# Shaping a nanobody against the resolvase RecU

The target, Holliday junction resolvase RecU from Eubacteriales: MSNKSTGTAFEREFSQMLSDNGFWAHCLSDNRNGQPFDVIAARNGATYVFDCKDCQGDAFLLSRIEENQHNAMTLWSMTGNKQGLFVVRIQETVIIVPHRMLTIMKENGSKQVRYKELLRCGRTFNQWMEHQNKLDKQVTQCR

The starting nanobody: QVQLQESGGGLVQPGGSLRLSCAASGTIYSLLEMGWYRQAPGKERELVASIFSNDSTKYAESVEGRFTISRDNVKNTLYLQMNSLKPEDTAMYYCRDEVFDSWGQGTQVTVSS

Predicted starting complex, target first:
């Protein structure tokens, strides 16, 4: 089996959603040791890394954050880049949650995050995109 | 989603003091990792002070010893105490939630004789 070619269907859908909104986006290939991120994307001088989690029920289990993903996101944040993001599809809604937020919740003893809580600690894709567009205006004005 | 509103700016003479406030709303996880930034006309926005989840702080060299960042988790409010103000401190001051990458609208600080 080729380990170099694909992400999951949700990873590809999310990458396309970013591309449709003017991001350069790329799905990372799977490998035998696990991939550090699912999607890398860039727009207007900022680079983002994403890990995609597709959830069937009302809760995102924090145990689904794998150690290699956590370590990769931690190292990424230490490079001066914007922190890594988890993209959770839950209750037919795509919610983007900062890695640091999920880490803090796990450290405080949470084992899962329910849909309503995810809405409070993250942004829906539309909210995230509106936020990105606001950030882009700030960069343009500061030049 | 997190919303941030700064207040406490104004006009002050050199050597004076101001305390800026940043009220956060929209989540119970606000104020975990926060920063104060400033932007003078024609200049890039720069980091002034940071406070982290473990209460450690960092300051820009230009303000160390004069400015103090703090937070009150009961009031859900971030503060910047600015002492010994200089004309070079004149800028629009912004708070930022570093976890959510959210910015306030800003509050103007003007230091002039």
């Amino acid at each position: 089996m080729s380990n170099k070619s694909t992400g999951t269907a949700f990873e590809r859908e999310f990458s396309q959603m970013l591309s449709d909104n003017g991001f350069w986006a790329h799905c990372l290939s799977d490998n035998r040791n696990g991939q550090p991120f699912d999607v890398i994307a860039a727009r207007n001088g900022a680079t983002y890394v994403f890990d995609c989690k597709d959830c069937q029920g009302d809760a995102f289990l924090l145990s689904r954050i794998e150690e290699n993903q956590h370590n990769a996101m931690t190292l990424w944040s230490m490079t001066g880049n914007k922190q890594g993001l988890f993209v959770v599809r839950i209750q037919e809604t795509v919610i983007i949650v900062p890695h640091r937020m999920l880490t803090i919740m796990k450290e405080n003893g949470s084992k899962q995050v329910r849909y309503k809580e995810l809405l409070r600690c993250g942004r829906t894709f539309n909210q995230w995109m509106e936020h990105q567009n606001k950030l882009d205006k700030q960069v343009t004005q500061c030049r | 989603q997190v919303q941030l509103q700064e207040s406490g700016g104004g006009l002050v003479q050199p050597g004076g003091s101001l305390r800026l406030s940043c009220a956060a709303s929209g989540t119970i996880y606000s104020l975990l990792e926060m920063g104060w930034y400033r932007q003078a006309p024609g200049k890039e926005r720069e980091l002034v002070a940071s406070i982290f989840s473990n209460d450690s702080t960092k300051y820009a060299e230009s303000v160390e010893g004069r400015f103090t960042i703090s937070r009150d988790n009961v009031k859900n409010t971030l503060y910047l105490q600015m002492n010994s103000l200089k004309p070079e401190d004149t800028a629009m001051y912004y708070c930022r939630d570093e976890v959510f990458d959210s910015w306030g609208q800003g509050t103007q600080v003007t230091v002039s004789s």

The site is largely helical, including target Arg100, Met101, Ile104, Met105, Arg120, Cys121 and His131, with strand residue Pro98 and loop residues Lys82, Gln83 and Arg123. Numbering runs sequentially along each chain, not by an antibody scheme, and residues are the nanobody's unless assigned to the target.

All structures and binding effects here are model predictions, and experiments might disagree. Each variant is compared with the working design, the best so far, initially the starting nanobody.

## Variant 1

What do E33H, V99Y and S102Y do?

Result: Predicted binding is much weaker, with no reliable pose. The substitutions remove Glu33's salt bridge to target Arg100 and Ser102's hydrogen bond to target Arg123. Tyrosine may also crowd the spot where Val99 meets target Pro98 and Met101.

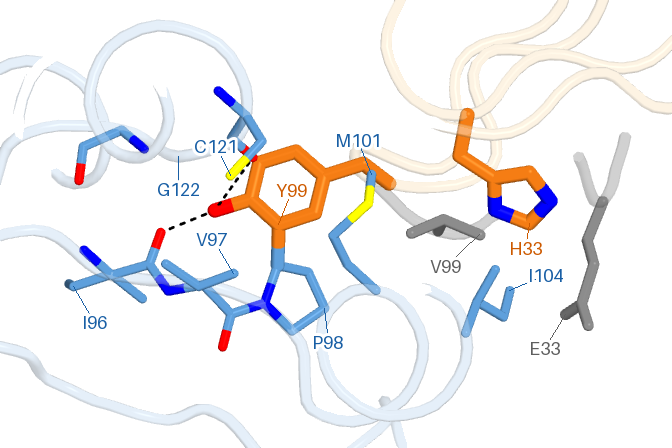
V99Y and E33H near target Pro98, Met101 and Ile104, with old side chains gray, new ones orange and target residues blue. Each close-up shows one of several predicted models, with close polar atoms joined by dashes; the discussion ignores those that don't recur across predictions.

## Variant 2

How do G26S, T27Q and S102G fare?

Result: The variant badly underperforms in silico and cannot be placed confidently. Gly26 has no steady contact, but Thr27 hydrogen-bonds to target Arg120's backbone and Ser102 to target Arg123. Losing both hydroxyls may contribute.

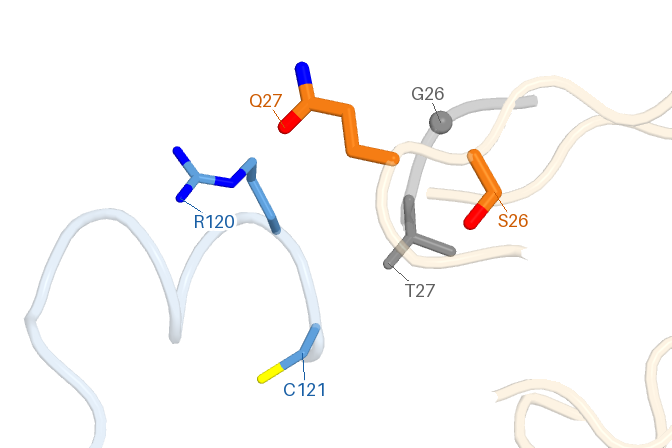
T27Q and G26S beside target Arg120 and Cys121.

## Variant 3

What follows from Y29L, S53Q and V99L?

Result: The modelled interaction gets far weaker, and the pose is uncertain. Leucine cannot reproduce Tyr29's hydrogen bond to target Glu117, and Ser53's bond to target Arg100 is also at stake. No single cause is isolated.

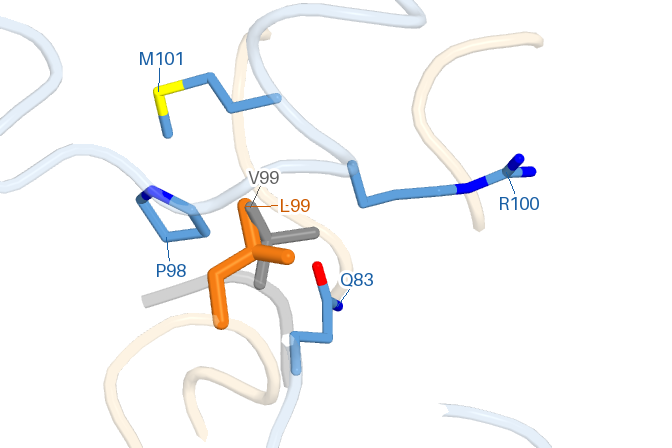
V99L among target Gln83, Pro98, Arg100 and Met101.

## Variant 4

What happens with G26R, T27Y and Y29I in CDR1?

Result: They are predicted to weaken binding greatly, leaving no dependable pose. Two hydrogen-bonding side chains change together, and Arg26 might be repelled by target Arg120.

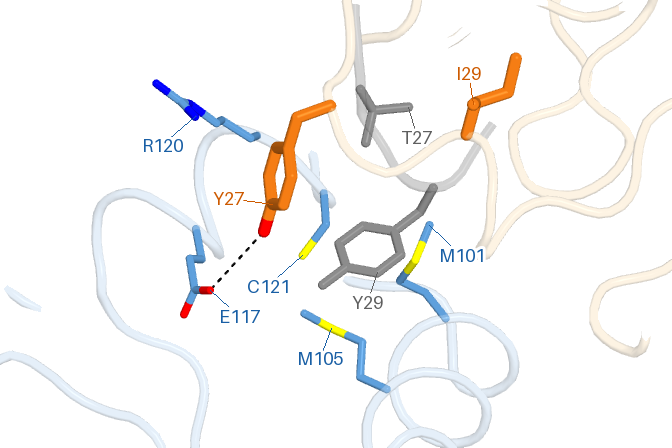
Y29I and T27Y near target Met101, Glu117 and Arg120.

## Variant 5

What is the effect of E33Q and E98T?

Result: This variant is far inferior by the score, with no trustworthy pose. Glu98 only grazes target Gln83, so the likelier cause is position 33, where glutamine keeps the shape but loses the charge that pairs with target Arg100.

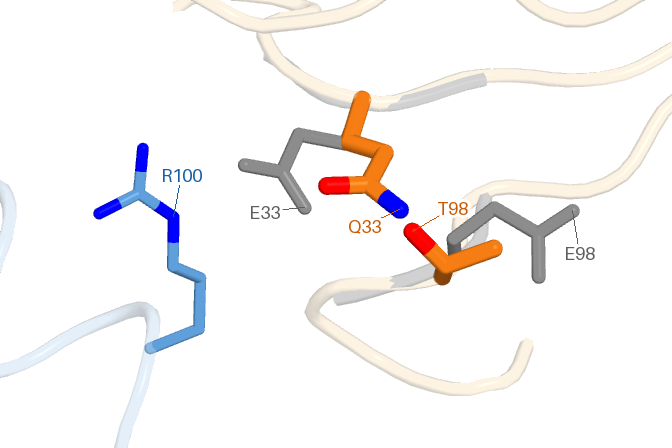
E33Q and E98T with target Arg100, the variant laid onto the earlier pose.

## Variant 6

How does the nanobody respond to T27L and V99M?

Result: Predicted binding is stronger, and this becomes the working design. Met99 keeps valine's contacts, including a backbone hydrogen bond to target Gln83, and also reaches target Arg100. Ile28 now packs against target Arg120, and Phe100 gains contacts with target Pro98 and His131. These gains apparently outweigh Thr27's lost hydrogen bond.

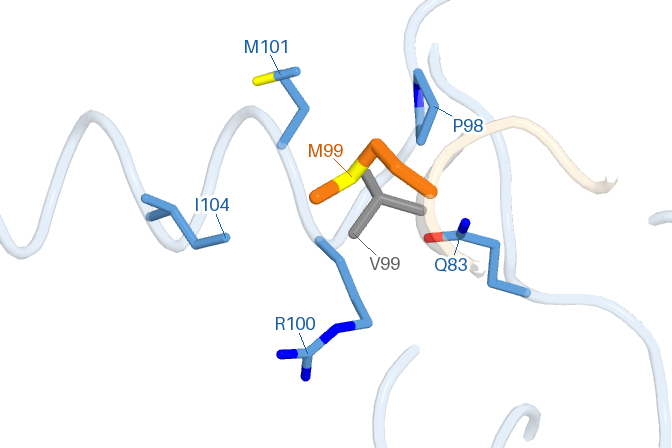
V99M among target Gln83, Pro98, Arg100 and Met101.

## Variant 7

What comes of I28Y, Y29V and E33F?

Result: The modelled interaction gets much weaker, with no credible pose. Phe33 cannot form the salt bridge to target Arg100, while the other substitutions change side chains resting on target Arg120 and Met101.

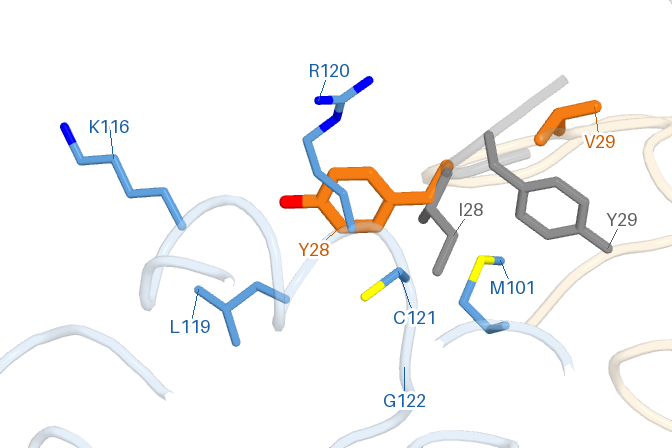
I28Y and Y29V near target Met101 and Arg120, the variant laid onto the earlier pose.

## Variant 8

How do I28F, Y29S and F100I compare?

Result: The variant underperforms in silico and adopts a different pose. Phe28 covers target Met105, Glu117, Arg120 and Cys121, but Ser29 and Ile100 make only glancing contacts. Losing Phe100's packing and backbone hydrogen bonds to target Arg123 and His131 may outweigh that gain.

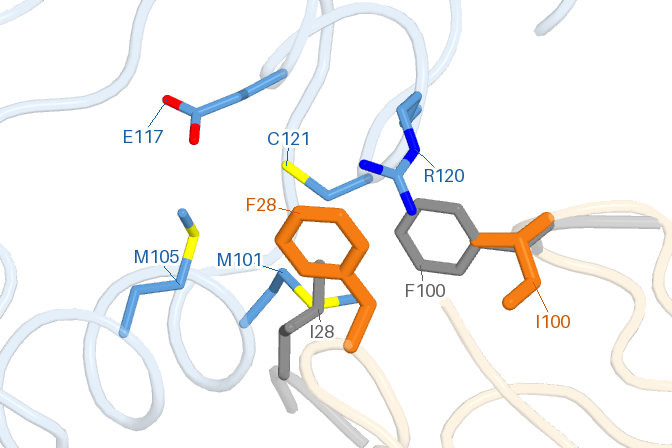
F100I and I28F near target Met101, Met105 and Cys121, the old binder laid onto the new pose.

## Variant 9

What do L27T and D101E change?

Result: Predicted binding is weaker. Thr27 regains its bond to target Arg120's backbone. Glu101 keeps the salt bridge to target Lys82 but loses aspartate's backbone hydrogen bond to target His131 and packing against target Leu135, suggesting that the longer acid fits less well.

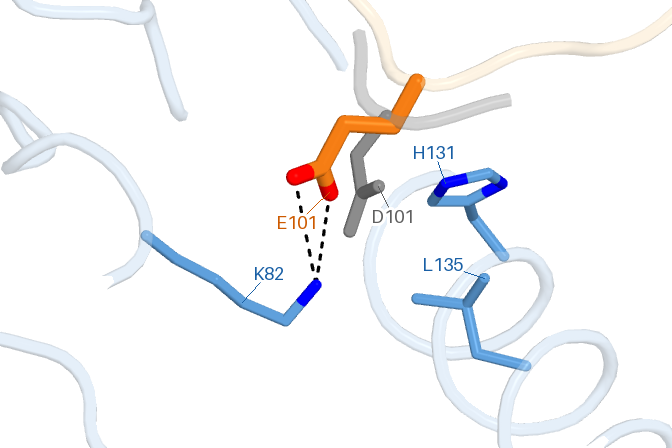
D101E beside target Lys82, His131 and Leu135.

## Variant 10

What about L27T with M99I and F100Y?

Result: The variant is superior by the score and becomes the working design. Tyr100 keeps phenylalanine's contacts and adds a hydrogen bond to target Cys121's backbone, a plausible source of the gain. Ile99 still packs against target Pro98 and Arg100, while Thr27 only brushes target Arg120.

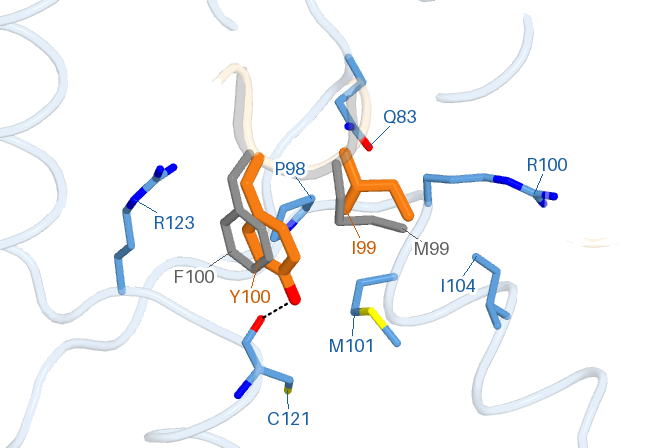
F100Y and M99I near target Pro98, Arg100 and Cys121.

## Variant 11

Where do Y100L and D101E lead?

Result: The modelled interaction gets weaker as the pose shifts. Leu100 retains hydrophobic packing but loses hydrogen bonds to target Cys121 and His131. Glu101 bonds to target Lys82 and His131 but leaves target Leu135. Thr27 replaces Tyr29 as the partner of target Glu117. Either substitution could be responsible.

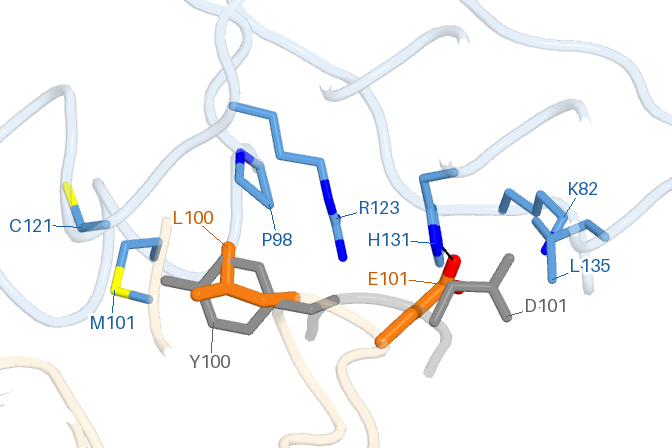
Y100L and D101E near target Lys82, Met101 and His131.

## Variant 12

How do I28P, L31Y and F52R perform?

Result: They are predicted to strengthen binding and enter the working design. Pro28 packs against target Arg120, which isoleucine only skims, and may stiffen CDR1. Tyr31 makes no steady contact, and Arg52 puts a like charge near target Arg100, so the contacts explain the gain only partly.

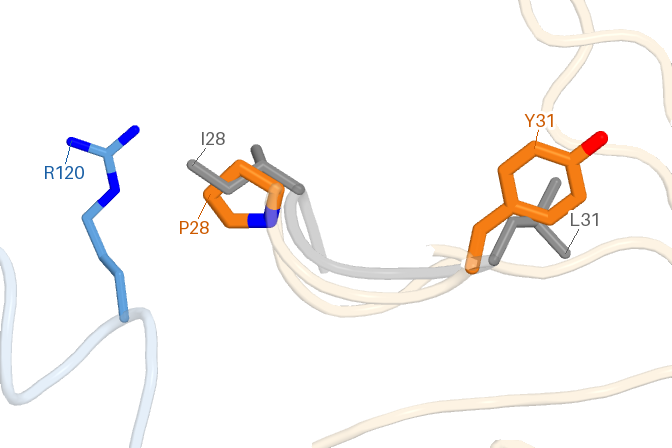
I28P and L31Y with target Arg120.

## Variant 13

What results from R52S, I99V and Y100W?

Result: Predicted binding is far weaker. Ser52 removes the like-charge pairing, and Val99 keeps isoleucine's contacts. Trp100, however, loses the backbone hydrogen bonds to target Arg123 and His131, and Tyr29 leaves target Glu117 and Arg120. The larger ring may force the accompanying shift in pose.

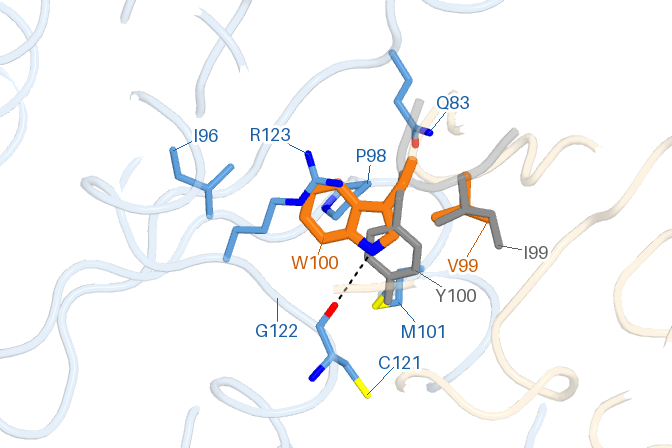
Y100W and I99V near target Pro98, Met101 and Arg123.

## Variant 14

What do Y29W, E33M and S53Y bring?

Result: The variant is greatly inferior by the score and has no convincing pose. The salt bridge to target Arg100 goes again. Bulkier groups also replace Ser53 and Tyr29, which lies against target Met101, Met105, Glu117, Arg120 and Cys121.

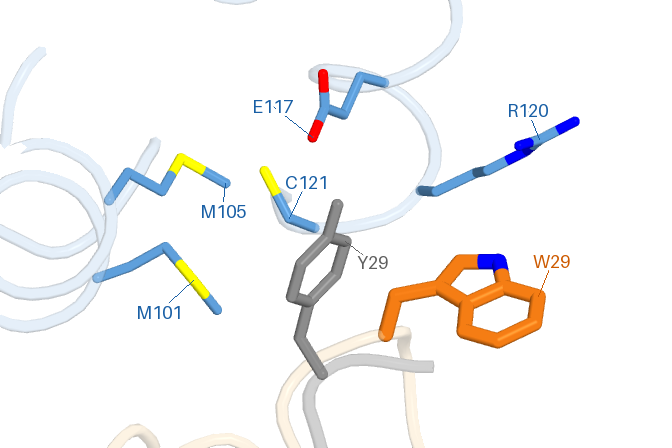
Y29W among target Met101, Met105, Glu117, Arg120 and Cys121.

## Variant 15

What happens with Y29I, S30M and Y100L?

Result: The variant outperforms the working design in silico and replaces it. Ile29 gives up tyrosine's contacts, Met30 grazes target Ile104 and Asn108, and Leu100 packs against target Pro98 and Met101. In a shifted pose, Gln1 forms backbone hydrogen bonds with target Arg120 and Gly122, which may compensate. Y29I and Y100L each appeared in a losing variant, so context seems to matter.

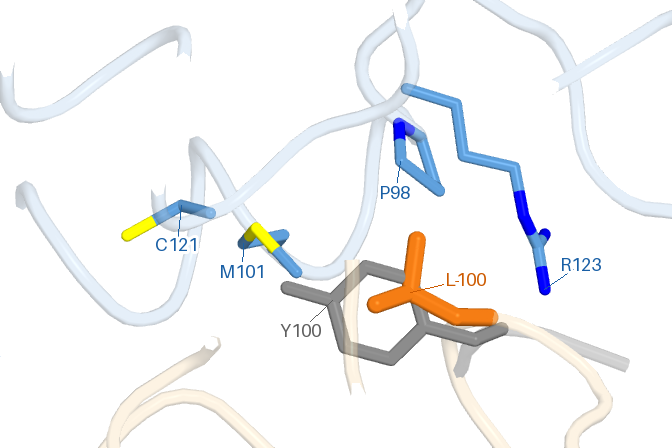
Y100L among target Pro98, Met101, Cys121 and Arg123.

## Variant 16

How do E98R, I99F and L100I in CDR3 fare?

Result: They are predicted to weaken binding sharply, leaving the pose unresolved. Besides reversing a charge, they alter both side chains lying on target Pro98 and Met101. A ring at 99 or branching near the backbone at 100 may fit poorly.

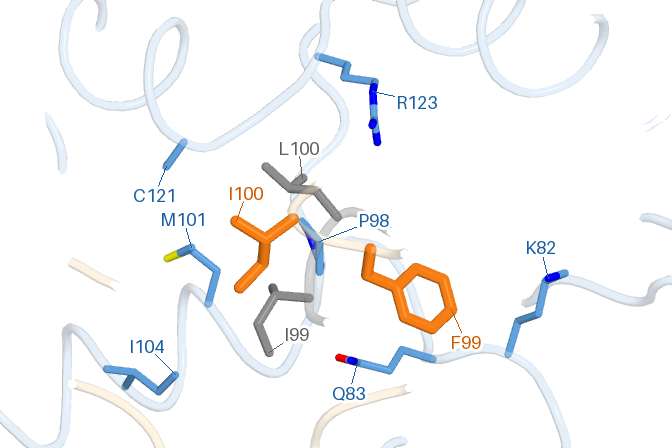
I99F and L100I near target Gln83, Pro98 and Met101.

## Variant 17

What follows from Y31I, L100I and D101N?

Result: Predicted binding is much weaker, without a reliable pose. Tyr31, which now packs against target Met105 and Cys121, loses its ring, and neutral Asn101 cannot form the salt bridge to target Lys82. Ile100 may also contribute.

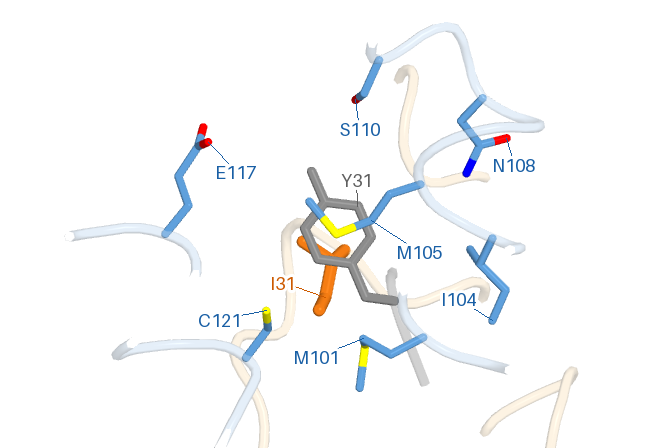
Y31I near target Met101, Met105 and Cys121.

## What this target wants

Variant 15 is the best overall, with a confidently modelled interface and far stronger predicted binding than the start. It carries I28P, Y29I, S30M, L31Y, F52R, V99I and F100L.

Its sequence: QVQLQESGGGLVQPGGSLRLSCAASGTPIMYLEMGWYRQAPGKERELVASIRSNDSTKYAESVEGRFTISRDNVKNTLYLQMNSLKPEDTAMYYCRDEILDSWGQGTQVTVSS

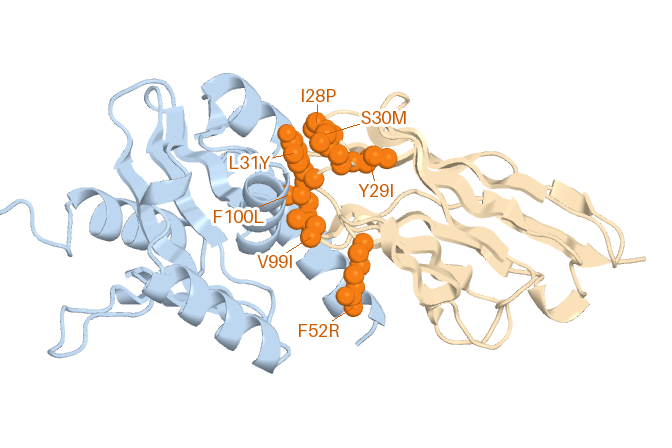
The final complex, target pale blue and binder pale orange, with side chains that differ from the start as orange spheres.

The predictions favor a hydrophobic center held by two acids. Ile99 and Leu100 cover target Pro98 and Met101, while Glu33 pairs with target Arg100 and Asp101 with target Lys82. Methionine also suits position 99, as do phenylalanine and tyrosine at 100.

Around this center, Pro28 packs against target Arg120 and Tyr31 against target Met105 and Cys121, while Gln1 and Thr27 hydrogen-bond to the target backbone around Arg120. Small polar Ser53 and Ser102 engage target Arg100 and Arg123.

The predictions argue against replacing Glu33, Asp101, Ser53 or Ser102, against aromatic rings at 99, and against isoleucine or tryptophan at 100. Every variant changes several residues, so these are patterns across combinations, not isolated effects.